Designing a small binder for a 7-cyano-7-deazaguanine reductase

The site on this NADPH-dependent 7-cyano-7-deazaguanine reductase from Actinomycetota poses a problem of mixed chemistry. Aromatic and aliphatic side chains lie among acids, arginines and exposed backbone, and a binder has to cover the greasy parts without stranding the polar ones. Our starting design is a minibinder of 67 residues in three helices. Every structure and outcome here comes from prediction, and nothing has been measured.

Target sequence: MVRRANHYQEASMQRGDERVLGRDARGPIRADEIDTVPWAHGGKDAVVEFATDELTAICPVTGQPDFYDLKLTYRPRERLLESKAMKLYLWGFREKGAFAEDLAATLLDDLVAACDPVEMTVDLTQQVRGGLKIRTVVRHTG

Starting binder: SEEKQLEYFQNLFIKRHGKKFTEEDLKVFDKYMYYLALALKSGGKEFKKYKEKVLYYQDKLEEIINQ

The predicted pose of the binder on its target:
Amino acid sequence: MVRRANHYQEASMQRGDERVLGRDARGPIRADEIDTVPWAHGGKDAVVEFATDELTAICPVTGQPDFYDLKLTYRPRERLLESKAMKLYLWGFREKGAFAEDLAATLLDDLVAACDPVEMTVDLTQQVRGGLKIRTVVRHTG
Amino acid sequence: SEEKQLEYFQNLFIKRHGKKFTEEDLKVFDKYMYYLALALKSGGKEFKKYKEKVLYYQDKLEEIINQ
């Protein structure tokens, strides 16, 4: 029997709030720490994409890493996701257990809560070897 | 965890061969874990380099199991 990991509690416990000279030593951040900036062009219809092939989480069953290609696409309402914050937030999954489908849903929920977009799509592809390529697409419309 | 991953690979080996990993097999597992730790602490070009090593030693473990 496979039990879903409680990644929210694990991520929040990893909040590194220590400010050191050099600032680049900050660790991963929790979902509620994701900085946003104002979308200053509210009259325009914009689409923003983040893409990375470095998203990594831990398989809850085997303890092995699962590597992902992520494409995050959203239409901002009033706030933009800050890119450094996104990087640190995604880094946090490297020590968390998650199945691919749960990861995609968690990313969507967290990022919708962070920036309240008009709409958002998480497109997550698991990089697998010698087998099925799992792609999970989840969408939010505000 | 390292313990959970060793259990996973070694149980597959025991199921197929009826014995535990040899000392040489465990060295391959140790290399896998070493590069995994490096990959998980890195980003960008370093992450990609260490990830290639992780996949290489993971393949070696699979070969050991399936020989």

All mutations are in the binder, and each trial is built on and compared with the best design so far.

Trial 1. Problem: Is predicted binding worse or better with F47->M? Solution: Far worse. F47, in helix 3, rests against target E54, F67 and R94, whereas the methionine variant cannot be placed reliably on the target. A flexible chain probably cannot replace the broad face of the ring. We keep the starting design.

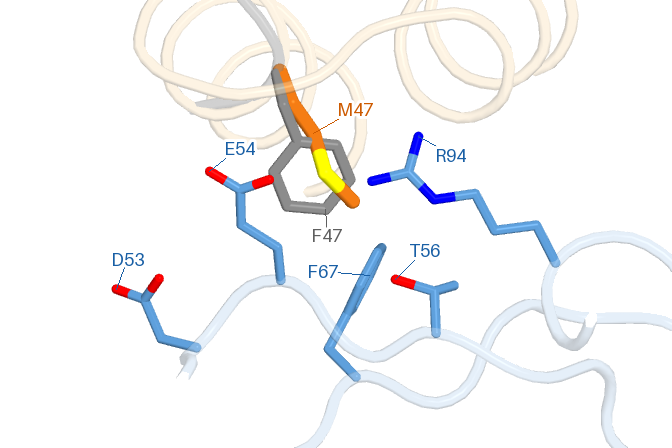
F47->M overlaid on the earlier pose near target E54, F67 and R94, with the old side chain gray, the new one orange and target residues blue. In every panel, a dashed line is a polar contact in that particular model; some don't hold up in repeat predictions, and the text doesn't count them.

Trial 2. Problem: Does the variant with Q5->R, G43->S and D59->E bind more tightly in the model? Solution: No, less tightly. In helix 1, Q5 hydrogen-bonds to the backbone of target G63, but R5 ends up beside target R15, a like charge, as the binder shifts. Loop residue S43 only grazes the target, and E59 in helix 3 preserves a salt bridge to target R129. Repulsion may contribute, though the mutations cannot be separated.

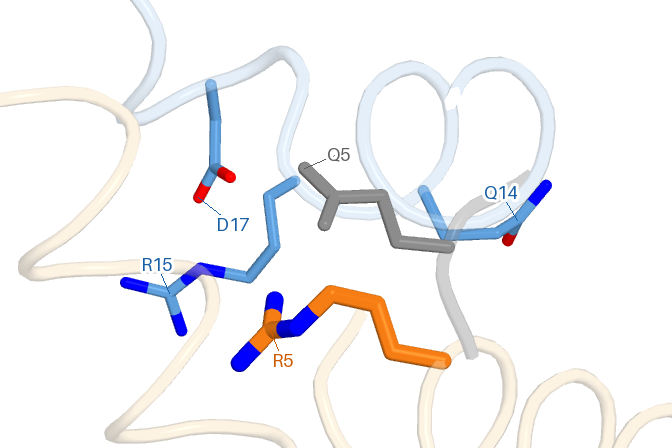
Q5->R with target Q14, R15 and D17.

Trial 3. Problem: Is the variant with Q5->V, L36->Y and A39->L worth synthesizing for tighter binding? Solution: Yes, the prediction says it likely is. V5 gives up the hydrogen bond but still touches target G63. In helix 2, Y36 takes over the contact with target P65, and L39 reaches target F67 while retaining its backbone hydrogen bond to target R94. The pose shifts, and fuller nonpolar coverage may explain the gain. All three mutations are carried forward and share the credit.

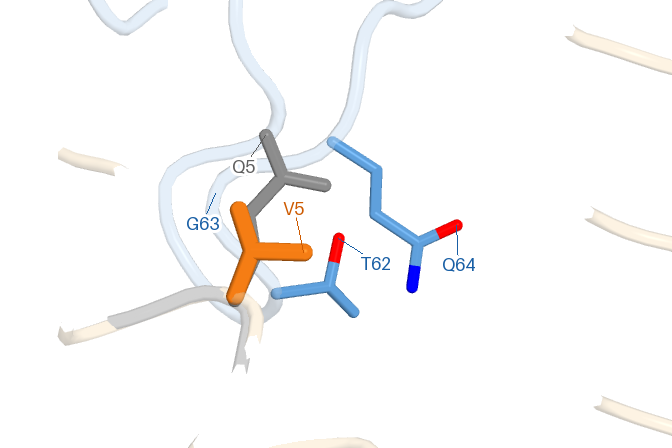
Q5->V with target T62, G63 and Q64.

Trial 4. Problem: Is modelled binding worse or better with L55->N? Solution: Neither; it is about the same. L55, in helix 3, lies against target F67 and R129, which asparagine hardly reaches. A new hydrogen bond from binder Q58 to target R129 may compensate. Leucine stays.

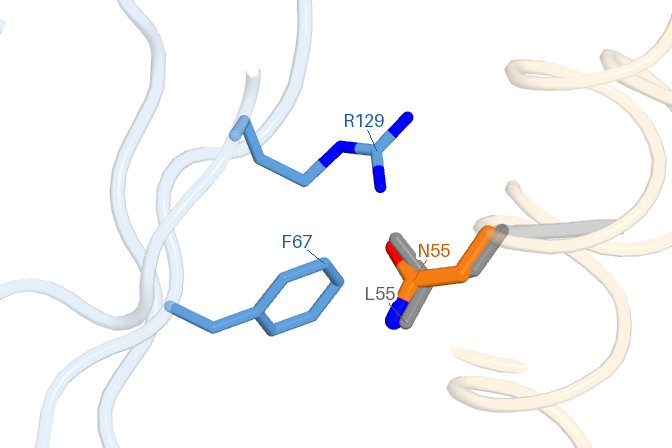
L55->N with target F67 and R129.

Trial 5. Problem: Is the Q58->R variant expected to bind more tightly than the best design so far? Solution: Yes, more tightly. This helix 3 position loses its hydrogen bond to target Q64, and the arginine only brushes Q64 and P65. However, binder Y32 now hydrogen-bonds to and rests on target Q64, and binder V54 meets target F67, so the benefit may be indirect. R58 is carried forward.

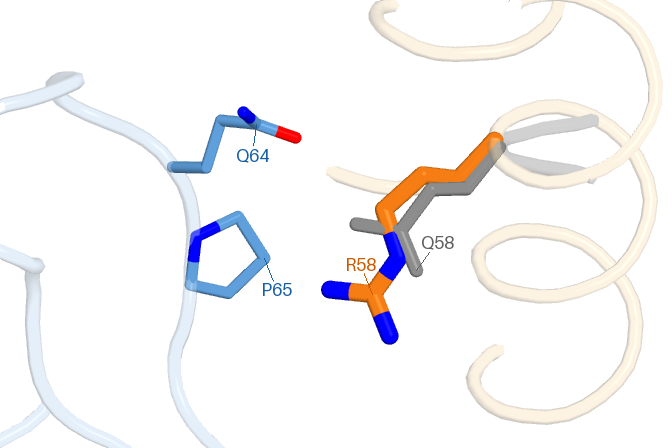
Q58->R with target Q64 and P65.

Trial 6. Problem: Do the predictions justify making the variant with L40->Y, R58->N and E62->W? Solution: No, it probably binds worse. Y40, in helix 2, adds hydrogen bonds to target W91 and E95, and N58 makes one to target Q64. But W62, in helix 3, forfeits the glutamate's salt bridge to target R129. The binder also shifts, parting its F47 from target T56 and its V54 from target F67. These losses seem to outweigh the new bonds.

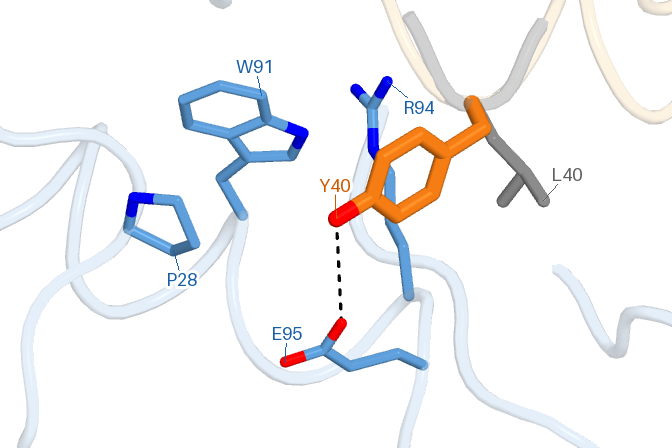
L40->Y with target P28, W91, R94 and E95.

Trial 7. Problem: Now that R58 is in place, is computed binding worse or better with L55->N? Solution: Neither; again it is about the same. The leucine's contact with target F67 fades with no replacement, which suggests that it contributes little. The design stays as it is.

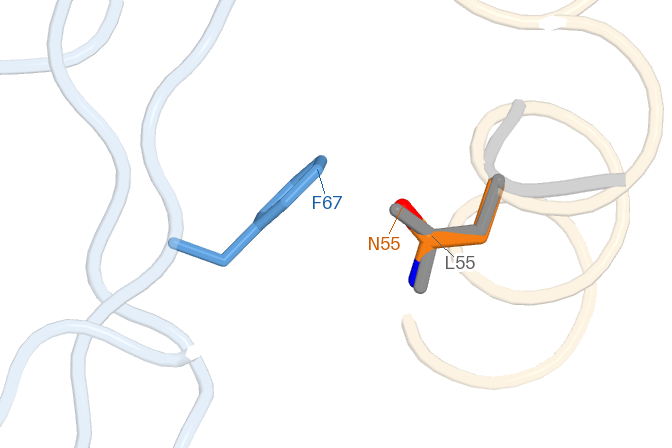
L55->N with target F67.

Trial 8. Problem: Does the Y8->N variant bind more tightly in the prediction? Solution: No, less tightly. Y8, in helix 1, leans on target T62. Asparagine keeps that contact and adds hydrogen bonds to the backbone of target V61 and T62. Yet binder K4 leaves T62, V5 leaves target Q64, and Y32 loses its hydrogen bond to Q64. The ring may help seat its neighbours.

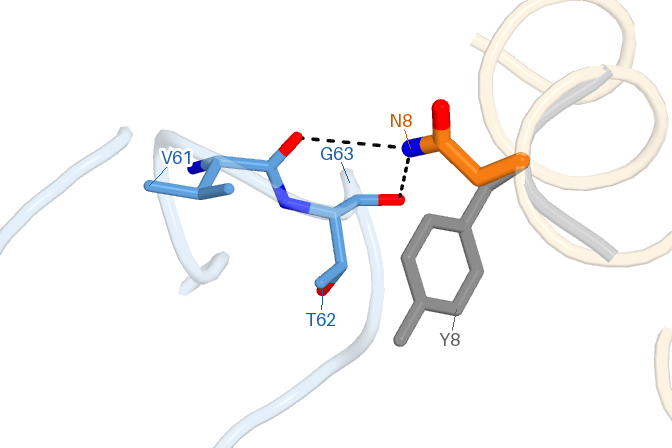
Y8->N with target V61, T62 and G63.

Trial 9. Problem: Is F47->L worth synthesizing for tighter binding? Solution: No, it is predicted to bind far worse. Leucine still touches target E54 and R94 but misses T56 and F67. The pose moves, and binder G44 loses its backbone hydrogen bond to target E54. Taken with the methionine result, this suggests that the position needs the ring's shape as well as its hydrophobicity.

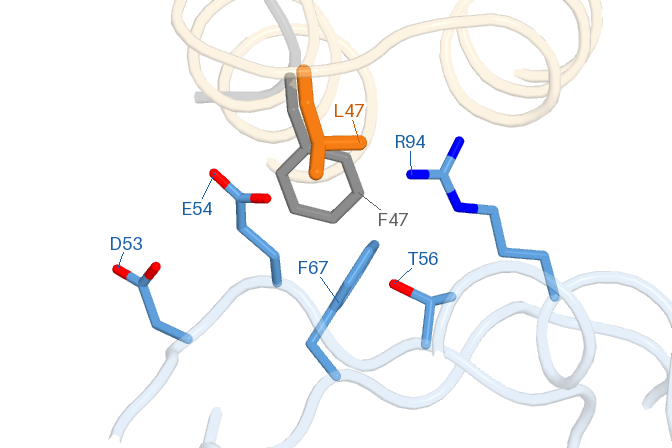
F47->L with target E54, T56, F67 and R94.

Trial 10. Problem: Is predicted binding worse or better with S42->G, R58->L and D59->M? Solution: Far worse. G42, in the loop after helix 2, retains the backbone hydrogen bond to target R94. L58 settles against target R129, but M59 loses the salt bridge to it. Meanwhile, binder K4 comes away from target P60 and T62, and V5 from target G63. Loosening helix 1 may be the cost, but no single mutation can be blamed.

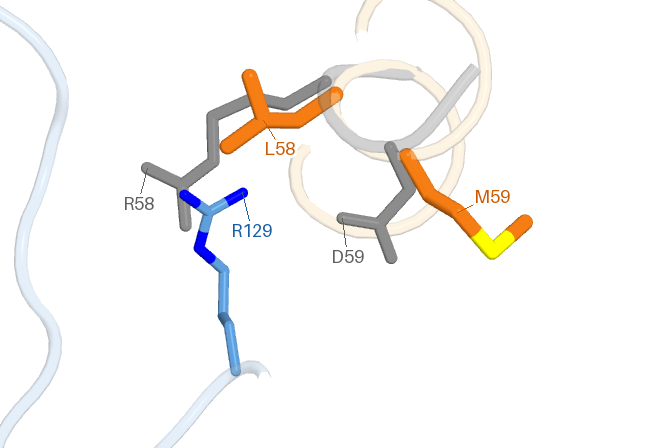
R58->L and D59->M with target R129.

Trial 11. Problem: Should we expect the Y32->S variant to bind more tightly? Solution: No, less tightly. From helix 2, tyrosine offers target Q64 both a ring to rest on and a hydrogen bond, while serine makes no lasting contact. It has a hydroxyl too, but apparently lacks the reach to use it.

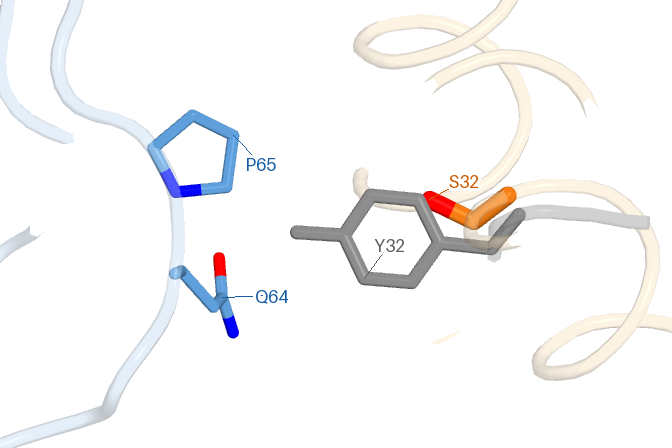
Y32->S with target Q64 and P65.

Trial 12. Problem: Is Y36->K worth making if the goal is tighter binding? Solution: No, its modelled binding is far worse. Lysine still touches target P65 and gains a hydrogen bond to the backbone of target G63. However, binder K4 loses target T62, V5 loses target Q64, and Y32 loses its hydrogen bond to Q64. A charged, flexible chain probably covers proline less well than a flat ring does.

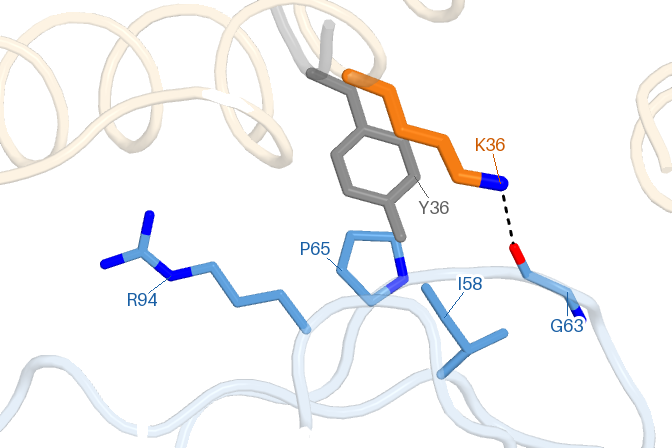
Y36->K with target I58, G63, P65 and R94.

Trial 13. Problem: Is computed binding worse or better with G43->A, K51->P and L55->M? Solution: Far worse. A43 gains contact with target E54 and F67, while M55 moves from target F67 to R129. P51 loses the lysine's contact with target F67 and its hydrogen bond to target Q127. The pose shifts, taking binder K4 and V5 off their partners. Proline cannot donate a backbone hydrogen bond and may distort helix 3, although this trial does not isolate it.

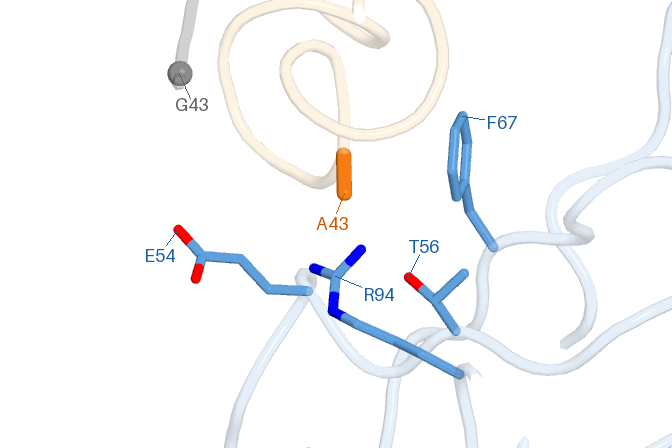
G43->A with target E54, T56, F67 and R94.

Trial 14. Problem: Does the L40->W variant bind more tightly in the model? Solution: No, far less tightly. Tryptophan preserves the leucine's contacts with target R94 and also reaches target Y8 and E95. But binder F47 loses target T56 and binder V54 loses target F67, as happens in the variant containing Y40. A bulky ring here may pry helix 3 away.

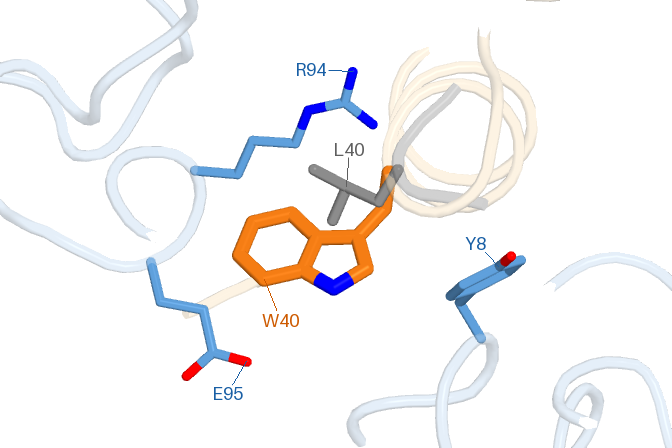
L40->W with target Y8, R94 and E95.

Trial 15. Problem: Is K41->E worth synthesizing for tighter binding? Solution: Probably not; predicted binding looks unchanged. At the end of helix 2, either side chain only skims target W91 and R94. Reversing the charge presumably matters little without a close partner, and lysine stays.

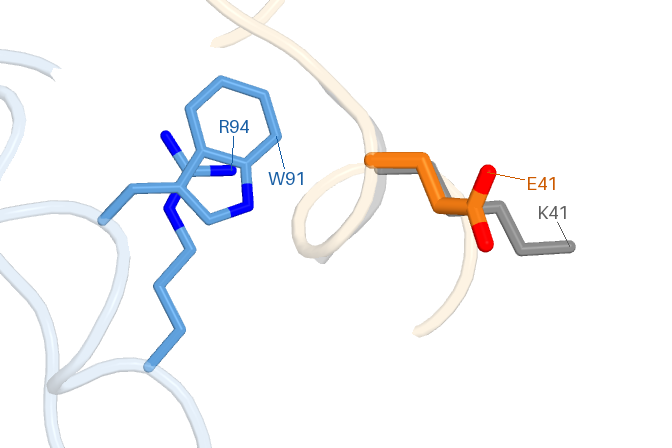
K41->E with target W91 and R94.

Trial 16. Problem: Is modelled binding worse or better with L40->K, K51->W and V54->Y? Solution: Far worse. Beforehand, L40 lies against target R94, while K51 and V54 in helix 3 both touch target F67. The variant has no dependable bound structure, so its contacts cannot explain the result. Crowding of F67 by the new rings is one possibility.

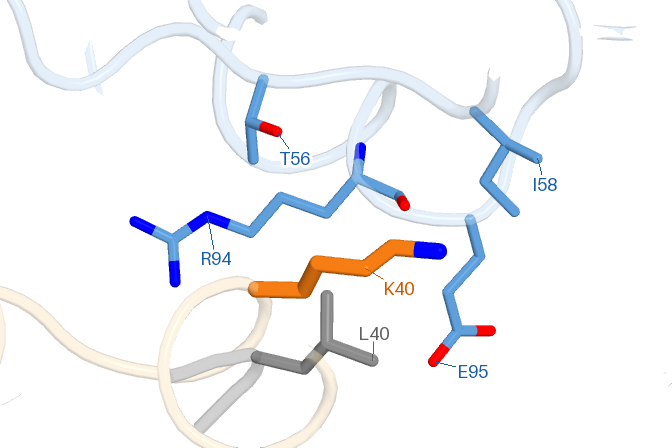
L40->K overlaid on the earlier pose near target T56, I58, R94 and E95.

Trial 17. Problem: Is the Y32->T variant predicted to bind more tightly than the best design so far? Solution: No, less tightly. Threonine scarcely reaches target Q64, and the hydrogen bond disappears. As the pose shifts, binder Y8 and F9 find new contacts, but K4 loses target P60 and T62. Like serine, threonine seems too short for this job.

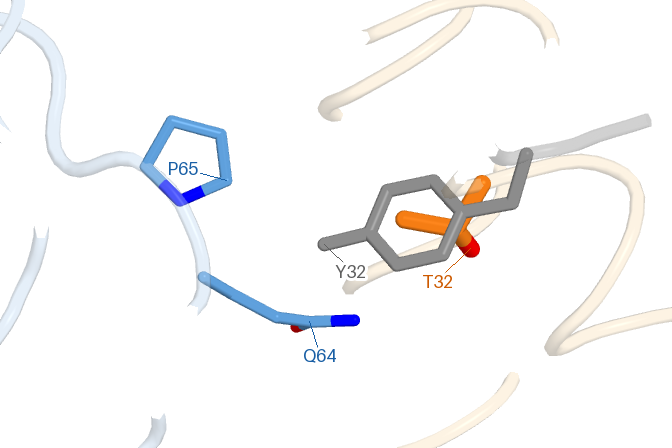
Y32->T with target Q64 and P65.

Trial 18. Problem: Is D59->N worth making for tighter binding? Solution: Yes, likely so, since predicted binding improves. The aspartate in helix 3 forms a salt bridge with target R129, whereas the neutral asparagine has no persistent target partner. The contacts do not explain the gain, but they suggest that this salt bridge is dispensable. N59 is carried forward.

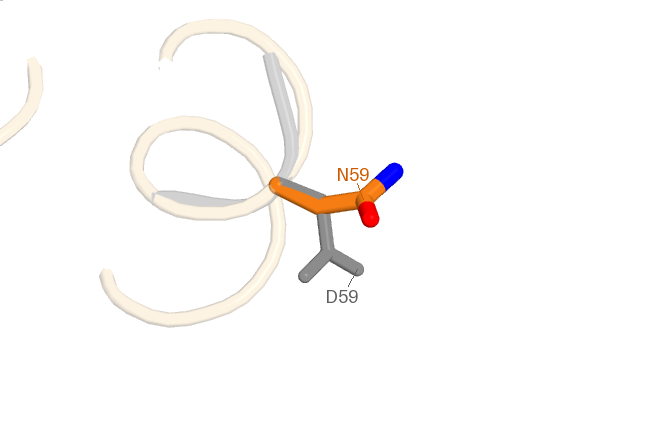
D59->N, with no target residue near enough to be drawn.

Trial 19. Problem: Is predicted binding worse or better with S1->G, E24->K and L40->K? Solution: Neither; it is about the same. Position 1, at the chain's start, and position 24, in helix 2, have no stable target contact before or after. K40 keeps the backbone hydrogen bond to target R94 and trades packing against it for a salt bridge with target E95. Lysine thus appears tolerated, which points suspicion for trial 16 toward the aromatic mutations. None of these changes is kept.

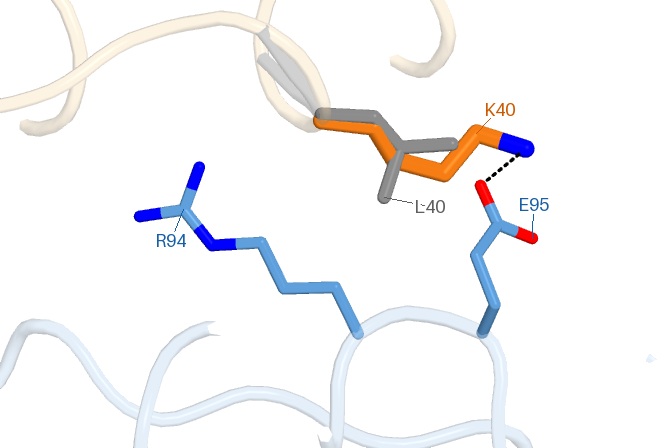
L40->K with target R94 and E95.

The best design overall comes from trial 18 and carries Q5->V, L36->Y, A39->L, Q58->R and D59->N. It is predicted to bind far better than the start, with a confidently modelled interface.

Final binder: SEEKVLEYFQNLFIKRHGKKFTEEDLKVFDKYMYYYALLLKSGGKEFKKYKEKVLYYRNKLEEIINQ

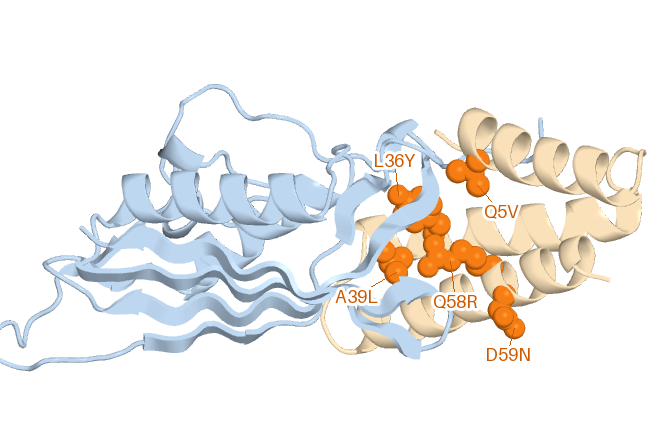
The final complex, with the target pale blue, the binder pale orange and the side chains that differ from the start as orange spheres.

What does this target want? The predictions favor phenylalanine at binder position 47, spanning target E54, T56, F67 and R94, with binder L39, K51 and V54 also gathered around F67. Along the target stretch from P60 to P65, they favor tyrosines at binder positions 8, 32 and 36, meeting T62, Q64 and P65 respectively, with binder K4 and V5 seated alongside. Backbone hydrogen bonds tie binder positions 39, 40 and 42 to target R94, and binder G44 to target E54.

In helix 3, the predictions prefer arginine at 58, which in the final model hydrogen-bonds to the backbone of target P65, and asparagine at 59, while binder E62 pairs with target R129. Binder positions 41 and 55 tolerate the substitutions tried alone there, and position 40 appears to accept leucine or lysine.

The predictions argue against replacing the contact rings with smaller or more flexible side chains, against tryptophan at binder position 40 and, less certainly, against proline within helix 3. An added hydrogen bond or contact is not expected to help if it unseats the packing around it.